# Redesigning a minibinder for a phage tail assembly chaperone

The target was a phage tail assembly chaperone from Pseudomonas.

Target sequence: MAKNQRLYSPATGCTYIPNISTDIPADAVPISEERFLEVLAVTVAGKVLGHDAEGLPVLIDAQAPATDLAMEERQWRDGRLAEMIWLRDRHRDQLEIGVQTNLSAEQFRGLLTYLQALRDWPQSSDFPDINFRPVAPAFLEQQGRPA

Starting binder: MSNLSTKEKAKVLIEAMKEKVKEMKYAPRQVVEAIKQLESLLEKAEEEGYSEEEIKYYAYMIMESIRYKAFLEGKVKEAYEELMQ

In silico complex, binder last:
Amino acid sequence: MAKNQRLYSPATGCTYIPNISTDIPADAVPISEERFLEVLAVTVAGKVLGHDAEGLPVLIDAQAPATDLAMEERQWRDGRLAEMIWLRDRHRDQLEIGVQTNLSAEQFRGLLTYLQALRDWPQSSDFPDINFRPVAPAFLEQQGRPA
Amino acid sequence: MSNLSTKEKAKVLIEAMKEKVKEMKYAPRQVVEAIKQLESLLEKAEEEGYSEEEIKYYAYMIMESIRYKAFLEGKVKEAYEELMQ
């Protein structure tokens, strides 16, 4: 067994180390260090991440803007905002009427940061690559989703 | 040069990474995953008695997985360089 062999998951776009990583996706496959350094450890202008027939990452031209992919990803972003914006509104209402807030000031700042990242997501050079979606603060995942 | 152990230097790196994530508009998946892997590395190092060189080796593999290279600037870069001396 190659305990130090990098694994790559096309679904997450992440690499894993069998001896160290937890929760390795079922689709993870071995990736050579050469392929890793050439494709994943670099950014090349005009190239985006794609996958070959074996599920390994390759750099491809960003030639045909994925209008349908961009529209789908914007729809995801809008839905995510809709799920979360009531938390911002509730916190502000609670402050305005002077009652104790459900979120701490730190949690609220984290929420606002995440909401802003969602709003800015379509402007990112990584958009619409789902592997680079903004990641929610941990406390938003505590709503019945254990680690 | 440094009075910190390799494990303590790795903890400093993890904290610097977490602080930088808090300041970002978004955190790419590979950054979040790298933080998780560094935390697991320290847990494994304690359980299995990894040498300084083993901790540095795995930390190197993990940190090289971060494609968002702007993340590796500032305090994160300083902490990583201190760990890898």

All structures and effects on binding here are a prediction model's estimates, presumably reasonable but not measured.

## Step 1: Arg29Asn

Arg29, in the binder's second helix, lay against target Cys14, near the like charge of target Arg133. With asparagine, the design ranked about the same, so the starting sequence remained the baseline. Asn29 removed that charge and hydrogen-bonded to the target's Thr12 backbone, with no evident net benefit.

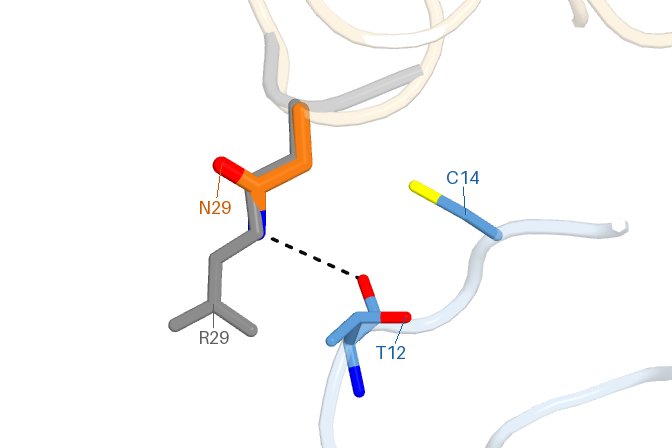
Arg29Asn, with the old side chain in gray, the new one in orange, and target Thr12 and Cys14 in blue. Throughout, dashed lines are the polar contacts of just the one model drawn; the text counts only contacts that most of the models share.

## Step 2: Glu33Val/Met61Ser

Binder Glu33, in helix 2, rested on target Cys14 and Tyr16, while Met61, in helix 3, touched target Arg6 and Ile17. Predicted affinity decreased sharply, and the pair was dropped. The binder could no longer be placed reliably; shortening both side chains may have removed too much contact surface.

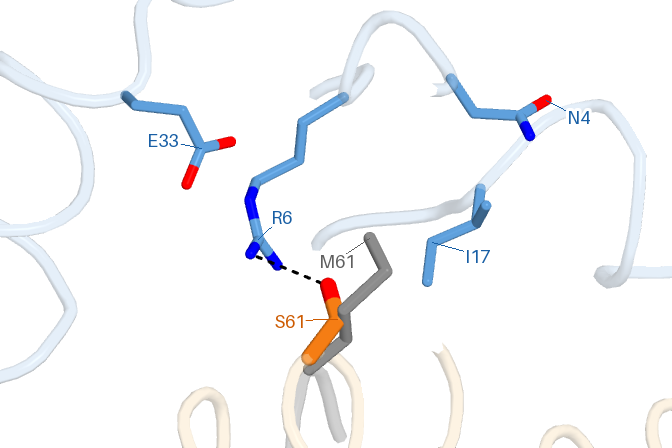
Met61Ser beside target Asn4, Arg6 and Ile17.

## Step 3: Gln30Ile

Gln30, in the binder's helix 2, leaned on target Cys14. Isoleucine was predicted to be tolerated but was not kept. It only grazed target Gly13 and Cys14, so its hydrophobic surface probably found little to bury against.

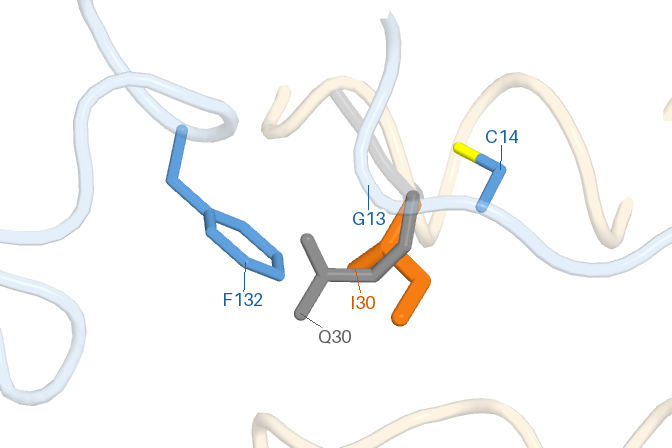
Gln30Ile with target Gly13, Cys14 and Phe132.

## Step 4: Tyr26His/Glu64Gln

The binder's loop residue Tyr26 brushed target Ser124, Asp126 and Phe132, and Glu64, in helix 3, sat against target Phe36. This pair ranked better and became the baseline.

Gln64 kept that contact and added a hydrogen bond to target Arg6, while His26 only skimmed target Phe132 and binder Tyr58 let go of target Asn4. The new bond is a plausible cause, though neither replacement was tested alone.

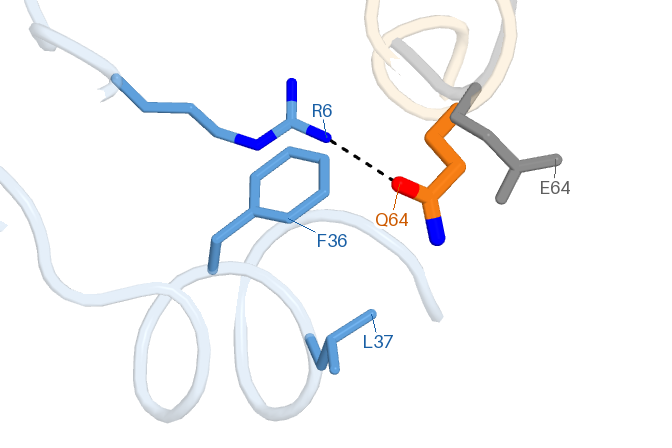
Glu64Gln among target Arg6, Phe36 and Leu37.

## Step 5: Ser40Thr/Tyr50Ile

Binder Ser40, in helix 2, and Tyr50, in the following loop, both touched target Ile20. The serine hydrogen-bonded to its backbone, and the tyrosine to target Asn19. The variant ranked lower and was discarded. Both bonds disappeared and Ile50 made no lasting contact, losses that probably outweighed binder Tyr58's renewed contact with target Asn4.

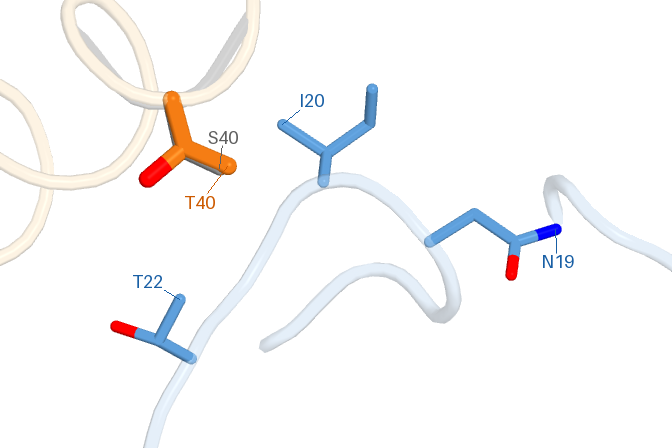
Ser40Thr near target Asn19, Ile20 and Thr22.

## Step 6: Gln37Trp

From helix 2, binder Gln37 hydrogen-bonded to the target's Thr15 backbone and to its Ser21. Tryptophan was predicted to be severely damaging, and the baseline stood.

The ring lay against target Tyr16, Ser21 and Thr22 but made neither bond, and binder Gln64 lost its bond to target Arg6. Aromatic bulk apparently could not replace an amide, which can both donate and accept hydrogen bonds.

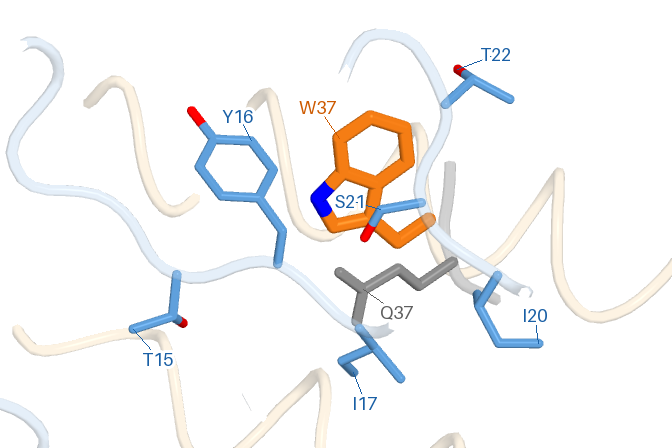
Gln37Trp with target Thr15, Tyr16, Ser21 and Thr22.

## Step 7: Pro28Ile/Gln64His

Pro28, in a binder loop, rested on target Phe132, and binder Gln64 engaged target Arg6 and Phe36. The pair ranked far worse and was set aside. No dependable binding arrangement emerged. Losing proline's rigidity or glutamine's bonding geometry could each have contributed.

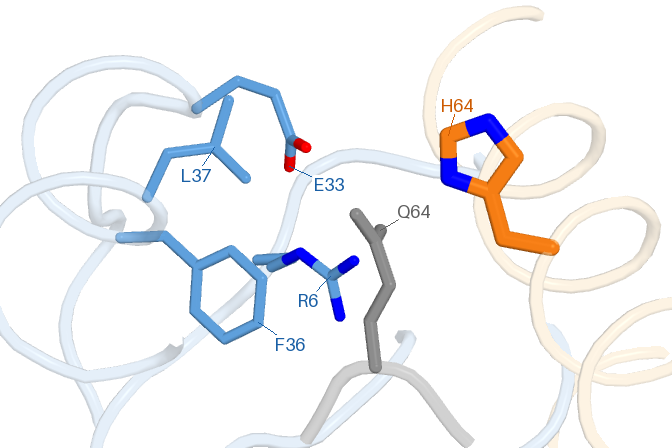
Gln64His overlaid on the earlier design's pose, with target Arg6, Phe36 and Leu37.

## Step 8: Gln37Ser/Met61Trp

Binder Gln37 bridged target Thr15 and Ser21, while binder Met61 nestled against target Asn4, Arg6 and Ile17. These replacements were predicted to impair binding greatly and were not kept.

Ser37 still bonded to target Ser21 but was presumably too short to reach the Thr15 backbone as well. Trp61 retained methionine's partners and added target Glu33, and new polar contacts formed elsewhere. The missing backbone bond is a likely culprit, although tryptophan's bulk may also have mattered.

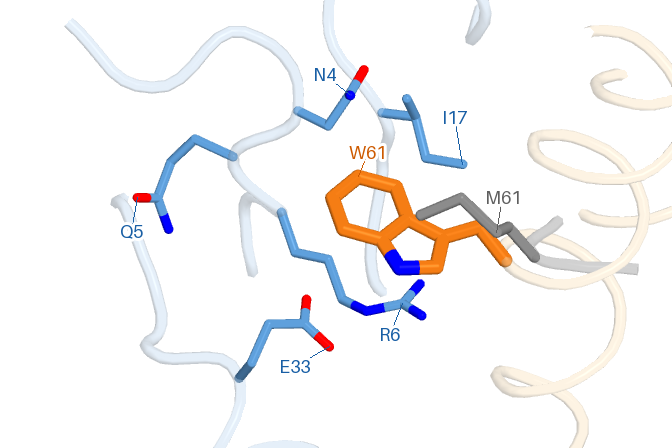
Met61Trp amid target Asn4, Arg6, Ile17 and Glu33.

## Step 9: Arg67Pro

Arg67, in the loop after the binder's third helix, touched target Leu40 and hydrogen-bonded to its backbone. Predicted affinity increased with proline, which joined the baseline.

Pro67 settled against target Ala41, Val42 and Thr43. Binder Tyr68 also reached that threonine, and binder Tyr58 regained its bond to target Asn4. The compact, rigid ring probably shaped the binder's loop to fit this largely nonpolar stretch.

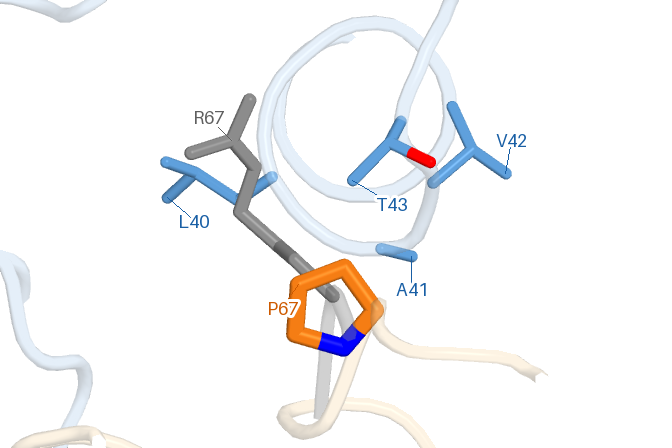
Arg67Pro alongside target Leu40, Ala41, Val42 and Thr43.

## Step 10: Lys44Arg/Gln64Phe

Binder Lys44, in helix 2, contacted target Asn19 and Ile20, and binder Gln64 bonded to target Arg6 while touching Phe36. The design ranked worse, leaving the baseline unchanged.

Arg44 bonded to the target's Asn19 backbone, and Phe64 spread over target Phe36, Leu37 and Ala41. The extra hydrophobic contact may not have repaid the lost bonds from position 64 to target Arg6 and from binder Gln30 to target Asn131.

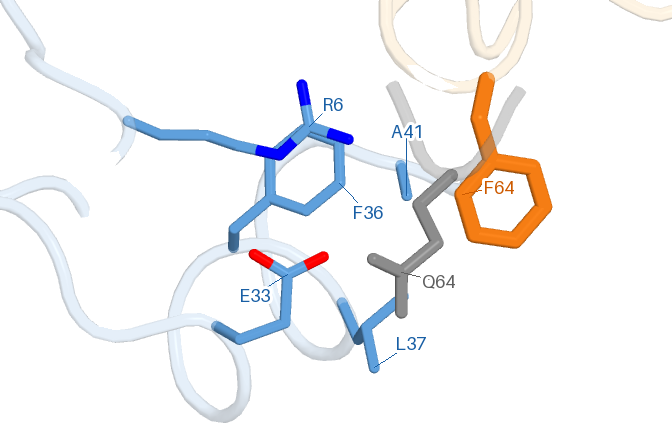
Gln64Phe with target Arg6, Phe36, Leu37 and Ala41.

## Step 11: Glu23Lys/Pro67Arg

Glu23, in the binder's first helix, had no stable target partner, whereas Pro67 lay along target Ala41 through Thr43. The pair was predicted to impair binding and was dropped. Lys23 found no partner either, and Arg67 returned to target Leu40 as several contacts elsewhere fell away. Given step 9, losing proline was the likelier cause.

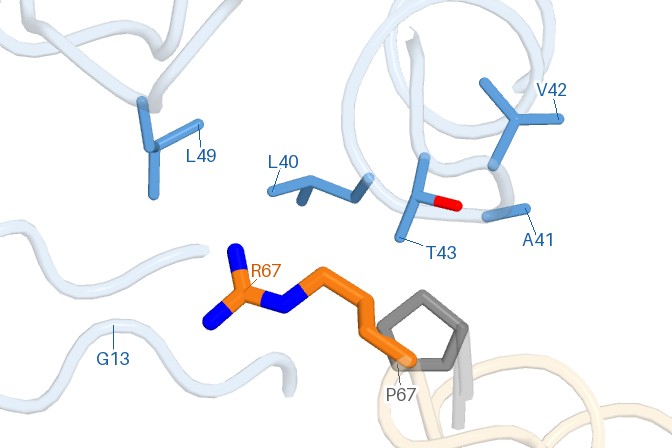
Pro67Arg beside target Leu40 through Thr43.

## Step 12: Arg29Gln/Tyr57Val

Binder Arg29 now bonded to the target's Thr12 backbone and touched its Val135, while Tyr57, in helix 3, bonded to target Asn4. Predicted affinity was essentially unchanged, and the baseline stayed. Gln29 only brushed target Thr12 and Cys14, and Val57 had no consistent contact, suggesting that both original side chains were dispensable.

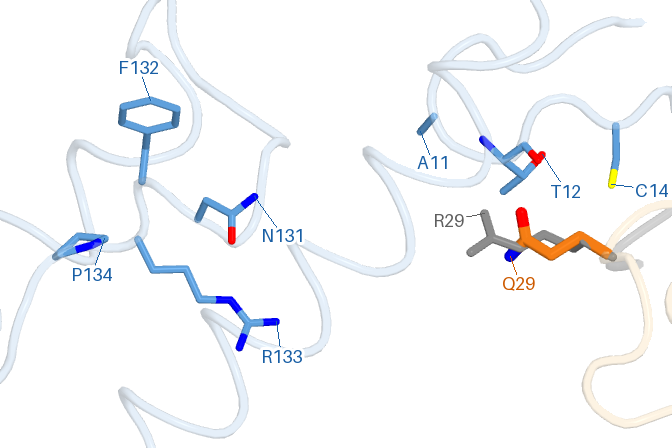
Arg29Gln near target Thr12, Cys14 and Arg133.

## Step 13: Gln37Tyr

Binder Gln37 still held its hydrogen bonds to target Thr15 and Ser21. With tyrosine the design ranked far lower, so glutamine remained. Tyr37 pressed on target Tyr16 and Ser21 without either bond, and the binder shifted, shedding other contacts. As with tryptophan, a large ring seemed ill suited to this polar site.

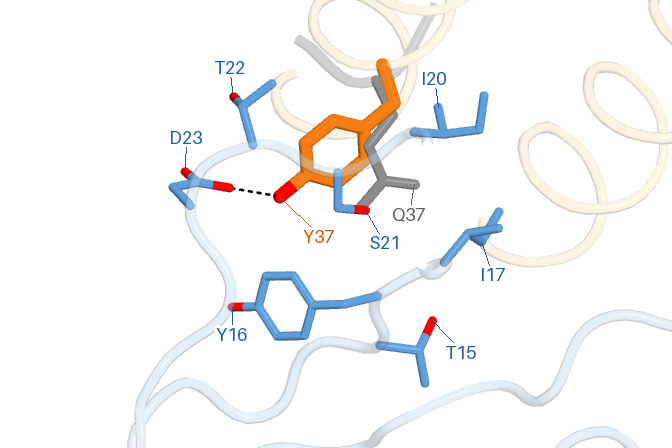
Gln37Tyr with target Thr15, Tyr16 and Ser21.

## Step 14: His26Tyr/Gln30Asn

In the baseline, binder His26 hydrogen-bonded to target Asp126, and binder Gln30 to the target's Gly13 backbone and Asn131. Restoring tyrosine and shortening the amide was predicted to be advantageous, and both were carried forward.

Yet all those bonds vanished: Tyr26 had no persistent partner, and Asn30 merely grazed target Cys14. The contacts do not explain this gain.

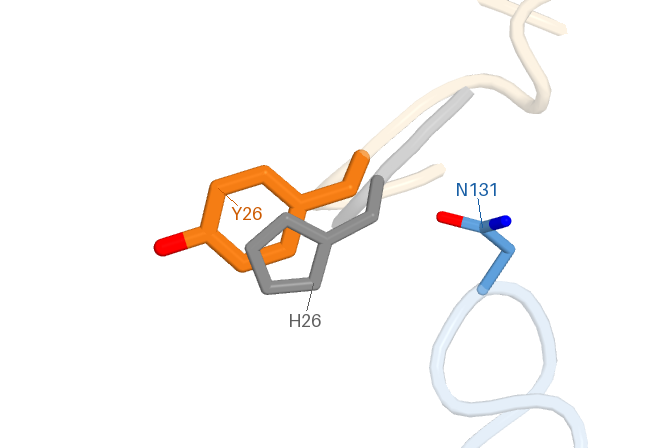
His26Tyr shown with target Asn131.

## Step 15: Pro67Val/Tyr68Gly

Binder Pro67 covered target Ala41 through Thr43, and its neighbor Tyr68 touched target Thr43 and Phe132. Predicted affinity decreased steeply, and neither replacement was retained. Only glancing contacts remained at these positions, with target Ala41 and Thr43. Removing both rings probably cost the loop stiffness as well as surface.

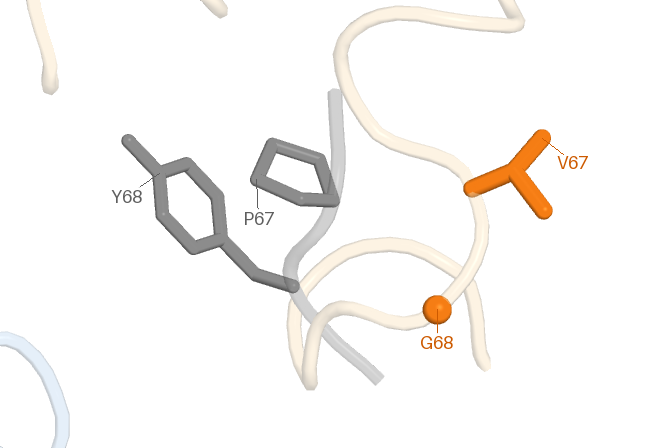
Pro67Val/Tyr68Gly, with the old binder superimposed on the new pose.

## Step 16: Glu33Phe

Binder Glu33 lay across target Cys14 and Tyr16. Phenylalanine ranked far worse and was discarded. It touched the same residues, so the contacts leave the drop unexplained. Perhaps the site suits a flexible chain with a charged tip better than a rigid ring.

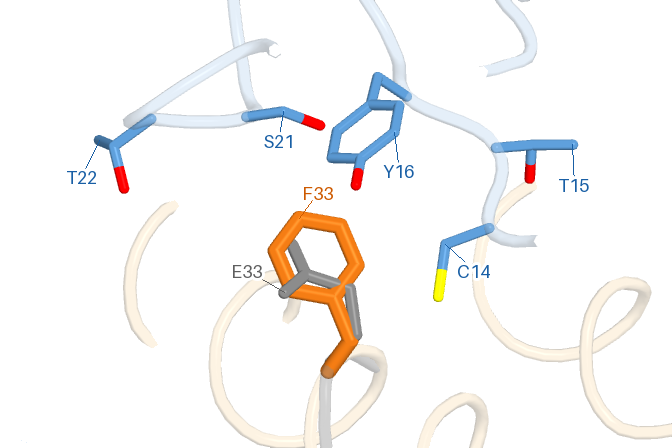
Glu33Phe next to target Cys14, Thr15 and Tyr16.

## Step 17: Asn30Met/Tyr68Asn

Binder Asn30 scarcely reached target Cys14, while binder Tyr68 rested on target Thr43 and Phe132. The combination was predicted to be damaging, and the baseline held. Met30 made fuller contact with the cysteine, but Asn68 disengaged and binder Pro67 lost target Thr43. The tyrosine may therefore have helped seat this loop.

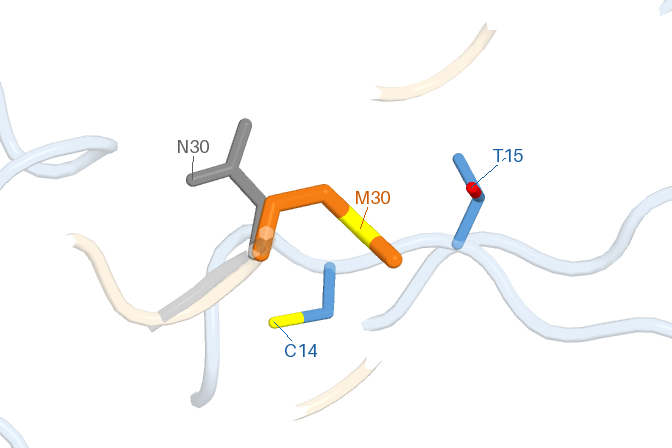
Asn30Met beside target Cys14 and Thr15.

## Step 18: Glu33Asp/Gln64Met

Binder Glu33 contacted target Cys14 and Tyr16, and binder Gln64 met target Arg6 and Phe36. The variant ranked much lower and was not adopted.

Asp33 traded its packing for a hydrogen bond to target Tyr16. Met64 touched target Phe36 and Leu37 but made no bond to Arg6. Either the shorter acid or the missing amide could have been responsible.

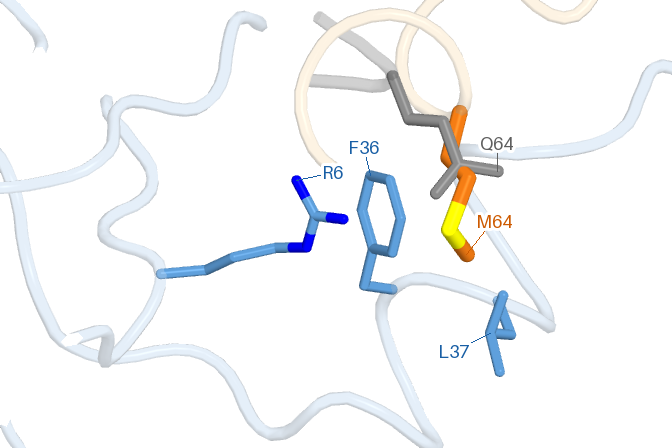
Gln64Met among target Arg6, Phe36 and Leu37.

## Step 19: Val32Ile

Val32, in the binder's helix 2, had no regular target contact in the baseline. Isoleucine ranked about equally and was not kept. It made no such contact either, so the added carbon probably had nothing to engage.

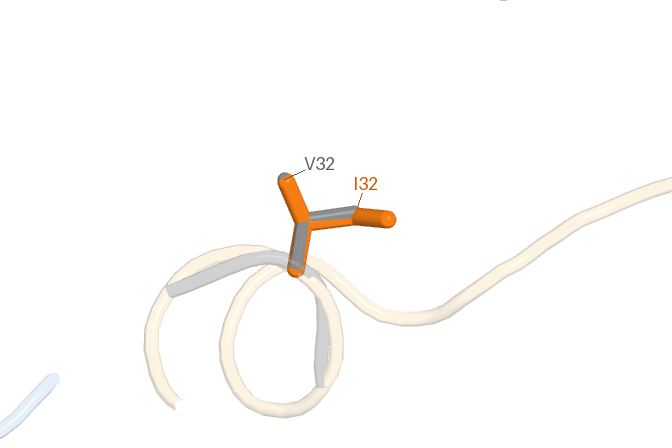
Val32Ile, with the old binder superimposed on the new pose.

## What this target wants from a binder

The best design came from step 14 and differed from the start by Gln30Asn/Glu64Gln/Arg67Pro. It ranked far better than the starting binder, with a confidently predicted interface.

Final binder: MSNLSTKEKAKVLIEAMKEKVKEMKYAPRNVVEAIKQLESLLEKAEEEGYSEEEIKYYAYMIMQSIPYKAFLEGKVKEAYEELMQ

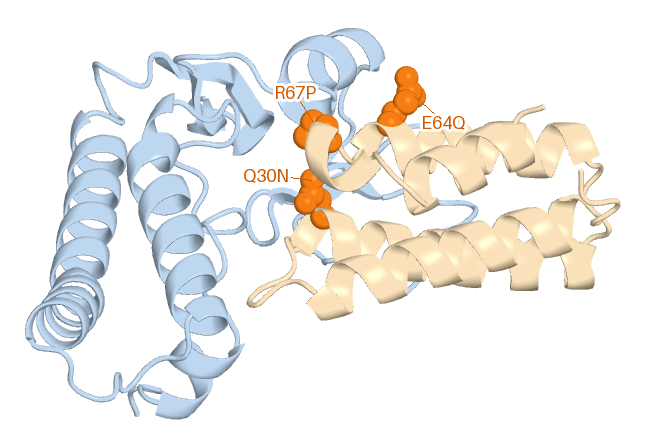
The final complex, with the target in pale blue, the binder in pale orange and the side chains that differ from the start as orange spheres.

In the binder's helix 2, the predictions favored glutamine at 37, bonding to target Thr15 and Ser21, and glutamate at 33, against target Cys14 and Tyr16. An aromatic replacement alone at either position was predicted to be very damaging. Binder Ser40 and Tyr50, tested only together, appeared worth keeping for their hydrogen bonds to target Ile20 and Asn19.

In helix 3, the predictions favored Met61 against target Arg6 and Ile17, and an amide at 64 that bonded to target Arg6 while touching Phe36, though this evidence came from paired replacements. In the following loop, they favored proline at 67 along target Ala41 through Thr43, probably supported by tyrosine at 68.

Binder positions 29, 30, 32 and 57 appeared more forgiving. The main thing to avoid was trading the hydrogen bonds at 37 and 64 for bulk: every design that did so ranked lower, even when the new side chain touched more of the target.